Client: How does a small binder grip a site where greasy helix faces lie among charged side chains? It has to cover the hydrocarbon without stranding the charges. My target is the regulatory protein RecX from a Planctomycetota bacterium.

Target sequence: MASEAEIRLGRLVVERGLCTQAQVVAALNERNEDPAGPELGERLVAKGYFSAYVLAELRRVLERGADGSPLRPRHEASTERNISLGSAREAIARECLNEAKARLEDDRAAALQEIRRLAEEFDDTDSGAEARALLDELGAP

Starting minibinder: SLLEEIKKKVSYNRSDFIKELYEEYRRQIKKGDEKLAKKILKMIERNMIQMVQVGYIKGELSDEEYEEFIKRIKRKFRQ

Consultant: That is a matter of matching shape and charge, patch by patch. The structures and outcomes I describe are computed predictions about the interface, not measurements. Each candidate is compared with the baseline, the best design so far.

Client: Take the binder mutations K to N at position 8, K to R at 30, and Y to F at both 56 and 66.

Consultant: Binder Y56 lies against target I7, R8 and R11, Y66 touches I7, and neither lysine has a lasting contact. The predicted effect is positive, making this the baseline. F56 keeps its packing but loses a backbone hydrogen bond to target R11, F66 adds target E4, and binder D63 gains a salt bridge to R11. Less polar rings may suit target I7, though no mutation is isolated.

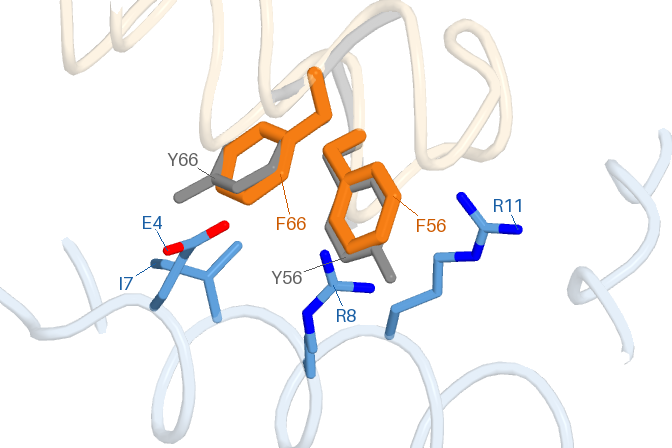
Y to F at binder positions 56 and 66 near target E4, I7, R8 and R11, with old side chains gray, new ones orange and target residues blue. Dashes in these pictures mark polar contacts in a single prediction; some don't hold up in repeat predictions, and the text doesn't count them.

Client: What about L to I at position 21 with K to H at 39?

Consultant: Binder L21 rests on target A88 and I92, while K39 touches target C96 and pairs with E99. Computed binding goes down. The isoleucine only grazes A88, and the histidine hydrogen-bonds to target E95 and E99. Lost packing or the lost salt bridge could be responsible.

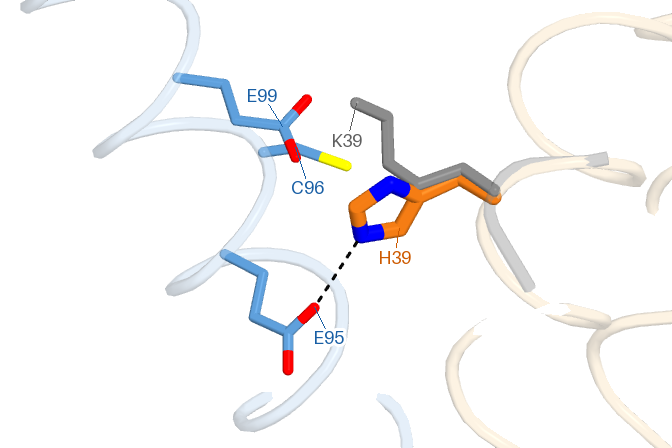
K to H at position 39, beside target E95, C96 and E99.

Client: And R to W at position 14 with E to D at 24?

Consultant: Binder R14 leans on target L85, and E24 meets target I92 and forms a salt bridge with R89. This candidate underperforms in silico. The aspartate retains both contacts and the tryptophan adds target N82, but binder Y12 loses a hydrogen bond to target N29. The cause is unclear.

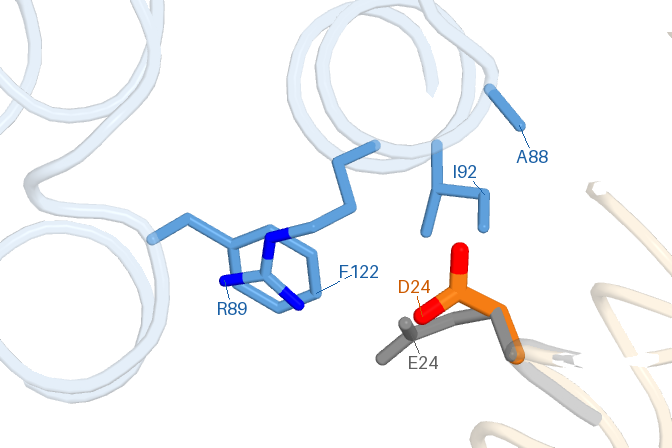
E to D at position 24, near target A88, R89, I92 and F122.

Client: Suppose we change K to A at position 58.

Consultant: That lysine lies against target Q21 and pairs with E80. Computed binding is about level, so the baseline stands. Alanine gives up the salt bridge and hardly reaches Q21, suggesting that these contacts are dispensable in this background.

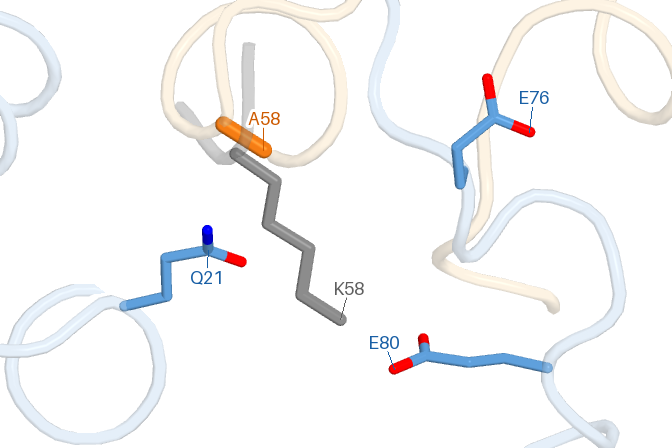
K to A at position 58, near target Q21, E76 and E80.

Client: How about Q to F at position 50?

Consultant: The glutamine hydrogen-bonds to target N29. This mutation is predicted to boost binding and joins the baseline. The ring spreads across target V25, L28, N29 and I83, while binder R14 now hydrogen-bonds to N29. Phenylalanine probably buries a greasy patch that glutamine leaves uncovered.

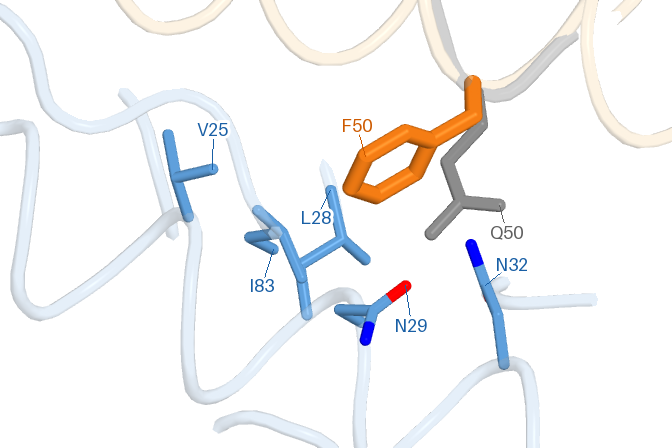
Q to F at position 50, among target V25, L28, N29, N32 and I83.

Client: Consider F to H at position 17, E to Y at 20, R to K at 46 and E to L at 60.

Consultant: Binder F17 covers target L85, S87, A88 and A91, and E20 hydrogen-bonds to A88's backbone. Binder R46 touches target M1 and pairs with E95, while E60 brushes target H75. Computed binding drops sharply, and no reliable bound arrangement emerges. A polar histidine may be unsuited to that largely nonpolar patch, but blame cannot be assigned.

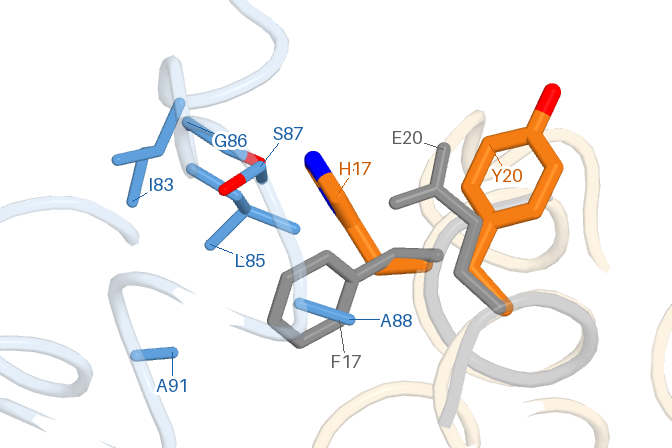
F to H at position 17 and E to Y at 20, laid onto the earlier design's pose near target L85, A88 and A91.

Client: What does I to V at position 73 do?

Consultant: This isoleucine has no persistent target contact. Predicted binding is essentially unchanged, and we keep the baseline. Valine also stays clear of the target, which probably explains the indifference.

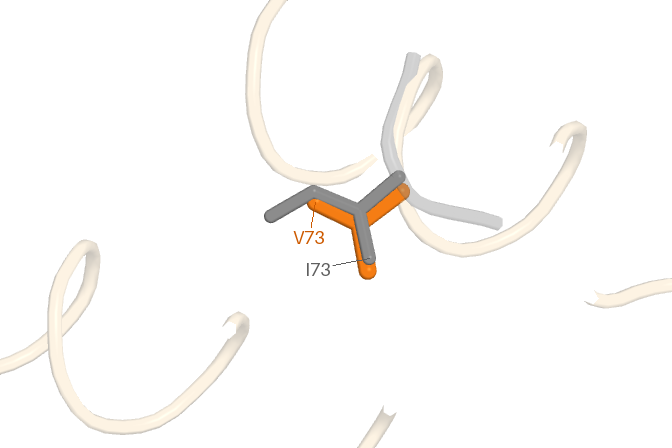
I to V at position 73, with no target residue close enough to draw.

Client: And E to K at both positions 23 and 67?

Consultant: Binder E23 has no steady partner, while E67 pairs with target R8 but sits near the like-charged E4. The candidate outperforms in silico and becomes the baseline. Binder K23 has no partner either, and K67 lies near the positive R8. Relieving repulsion from target E4 might help, but a new repulsion replaces it, so the contacts leave the gain unexplained.

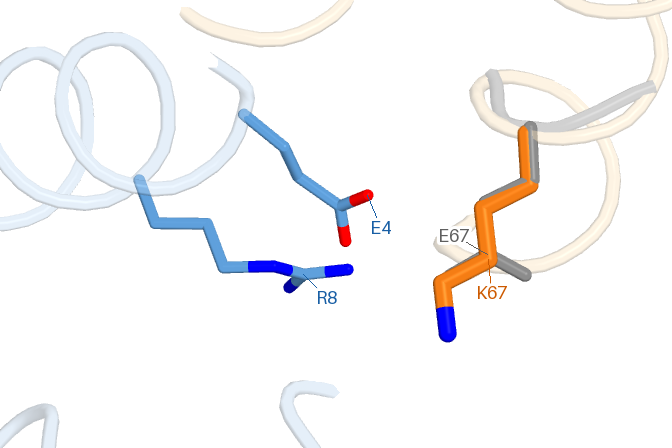
E to K at position 67, near target E4 and R8.

Client: Take R to I at position 14 with Q to D at 53.

Consultant: Binder R14 touches target L85 and hydrogen-bonds to N29, while Q53 lies on target I7 and L28 and hydrogen-bonds to N32. The pair is predicted to diminish binding. The isoleucine meets target I83 and L85, and the aspartate keeps only I7. Both hydrogen bonds disappear, plausibly at a cost.

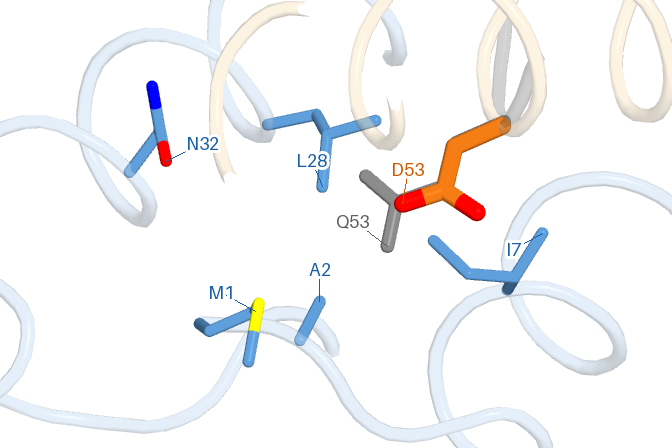
Q to D at position 53, near target I7, L28 and N32.

Client: What about K to A at position 58 on the present baseline?

Consultant: The lysine still meets target Q21 and E80. Here the predicted effect is negative. Alanine again drops the salt bridge, and binder Q53 and D63 lose their links to target N32 and R11, respectively. The lysine's value seems to depend on its background.

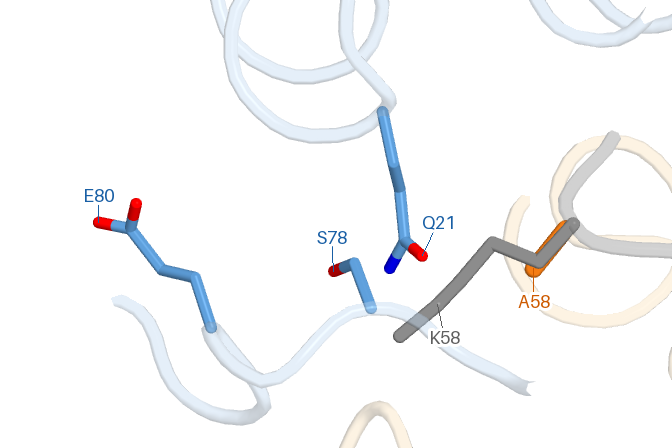
K to A at position 58, near target Q21, S78 and E80.

Client: And Q to D at position 53 together with K to A at 58?

Consultant: The glutamine contacts target I7, L28 and N32, and the lysine target Q21 and E80. Computed binding hardly moves, so neither mutation is adopted. The aspartate retains only I7, and the alanine only Q21. The contacts don't explain why these losses are tolerated together.

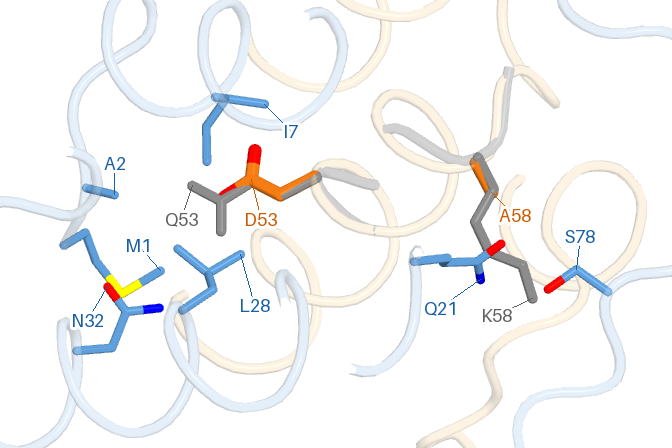
Q to D at position 53 and K to A at 58, with target I7, Q21, L28 and N32.

Client: Then Q to D at position 53 alone?

Consultant: Starting from the same glutamine contacts with target I7, L28 and N32, computed binding goes down. Again only I7 remains. A shorter, charged side chain may fit this partly greasy spot less well, although the neutral result alongside binder A58 argues against a firm rule.

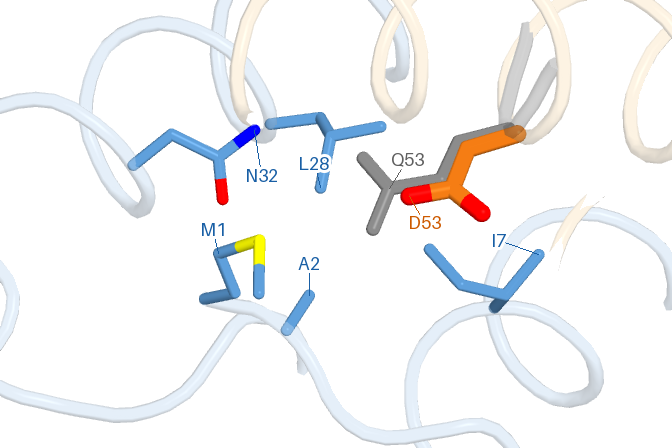
Q to D at position 53, beside target I7, L28 and N32.

Client: Consider Y to G at position 12.

Consultant: This loop tyrosine rests against target E80. The mutation is predicted to diminish binding. Glycine holds no lasting contact, and its flexibility may also loosen the binder's loop.

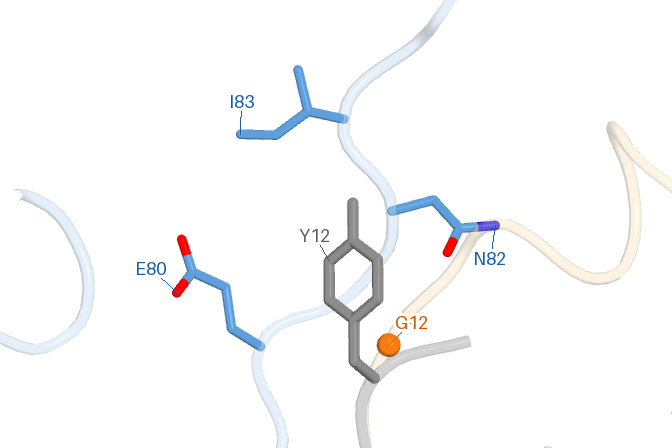
Y to G at position 12, near target E80, N82 and I83.

Client: What about V to I at position 54?

Consultant: The valine sits against target V25. The predicted effect is strongly negative. Isoleucine touches the same residue, so the contacts offer no explanation, but a snug spot may lack room for the extra carbon.

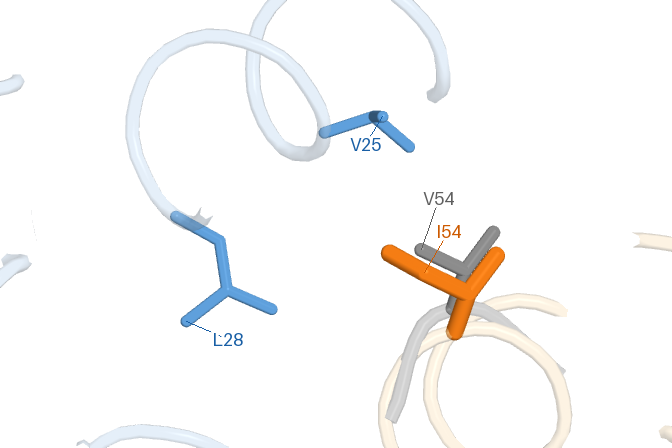
V to I at position 54, beside target V25 and L28.

Client: And K to Q at position 35?

Consultant: In the baseline, this lysine has no regular target partner. The candidate performs about equally in silico and is not carried forward. Glutamine finds no partner either, so the charge probably matters little.

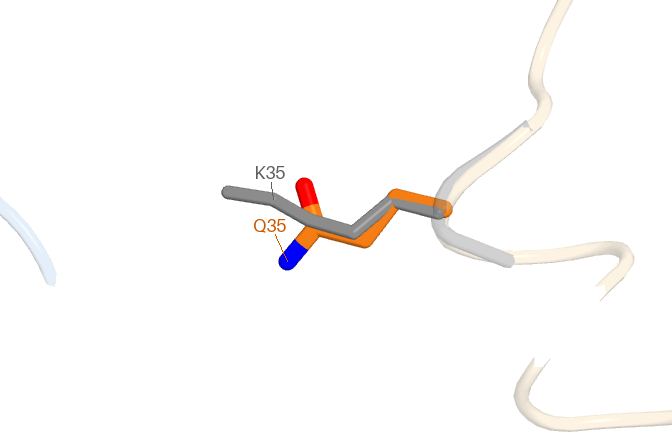
K to Q at position 35, with no target residue near enough to show.

Client: Suppose we change F to K at position 56 and D to Y at 63.

Consultant: Binder F56 covers target I7, R8 and R11, and D63 forms salt bridges with those arginines. The candidate underperforms badly in silico. The lysine keeps only I7, and the tyrosine hydrogen-bonds to target E4. Adding positive charge while removing the arginines' acidic partner is a likely cause.

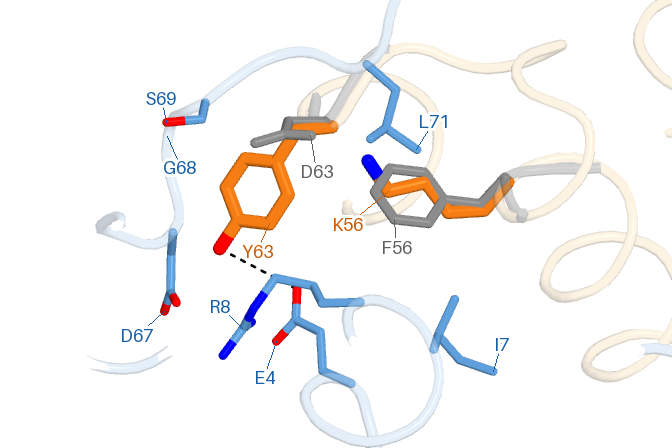
F to K at position 56 and D to Y at 63, near target E4, I7 and R8.

Client: Take L to V at position 21, R to K at 27, K to E at 39 and F to I at 50.

Consultant: Binder L21 meets target A88 and I92, and R27 sits near target R89. Binder K39 meets target C96 and E99, and F50 covers target V25, L28 and N29. Computed binding falls steeply. The valine and isoleucine only skim the target, binder K27 remains near R89, and binder E39 faces the like-charged E99. Poorer packing and repulsion probably combine.

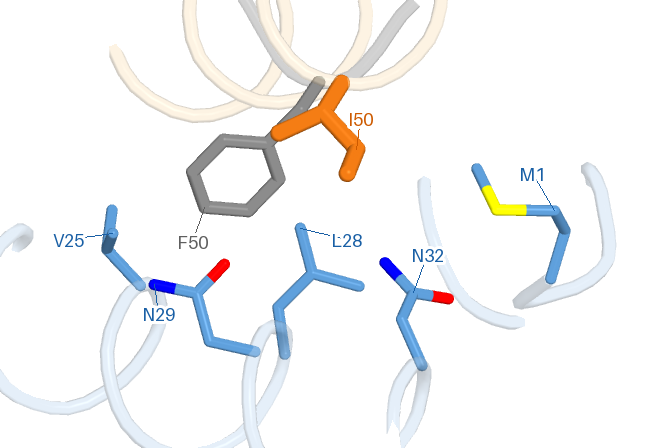
F to I at position 50, near target M1, V25, L28, N29 and N32.

Client: How about E to Y at position 20 with I to V at 57?

Consultant: Binder E20 grazes target A88, while I57 nestles among target I7, G10, R11 and V24. The predicted effect is negative. The tyrosine reaches target I83, S84 and L85, but binder R14 and F17 lose L85, and the valine keeps only G10 and V24. Displaced neighbors or an underfilled pocket could account for it.

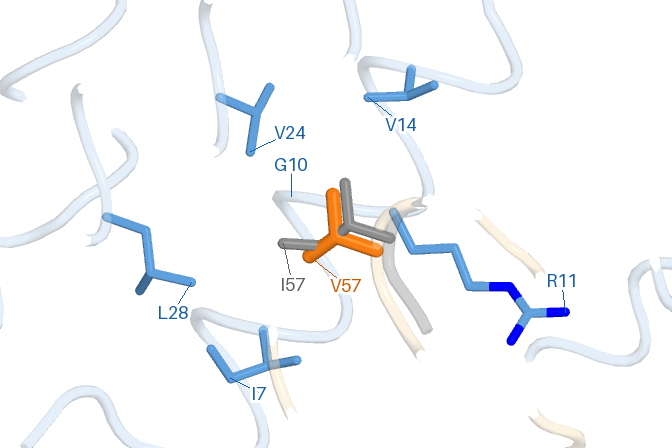
I to V at position 57, among target I7, G10, R11 and V24.

Client: Which design comes out best overall?

Consultant: The one carrying binder N8, K23, R30, F50, F56, F66 and K67. It greatly outperforms the starting design in silico, with a confidently modelled interface.

Final sequence: SLLEEIKNKVSYNRSDFIKELYKEYRRQIRKGDEKLAKKILKMIERNMIFMVQVGFIKGELSDEEFKEFIKRIKRKFRQ

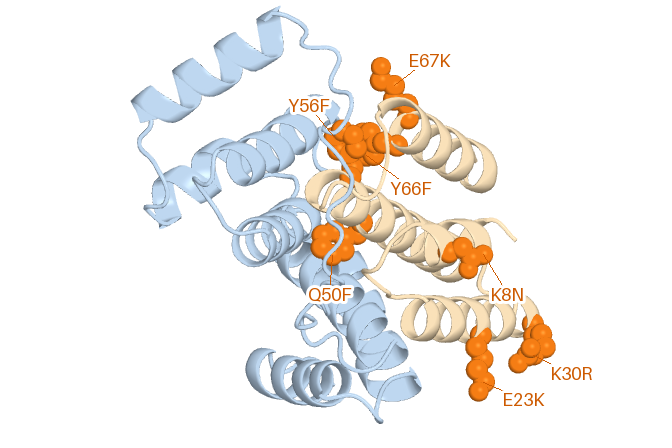
The final complex, with the target pale blue, the binder pale orange and side chains that differ from the start as orange spheres.

Client: So what does this target want from a binder?

Consultant: The predictions favor well-fitted hydrophobic side chains bordered by matching charges. The clearest evidence is for an aromatic ring at binder position 50, over target V25 and L28, and a compact valine at 54. Evidence from combined mutations supports binder F56 and I57 around target I7, and F17 and L21 around target A88.

At the edges, they favor binder D63 opposite target R8 and R11, binder K39 opposite target E99, and a substantial side chain at binder position 12. Binder Q53 and K58 are worth keeping, though their value depends on context. Avoid enlarging position 54, trimming the packing residues, or putting positive charge at 56 or negative charge at 39.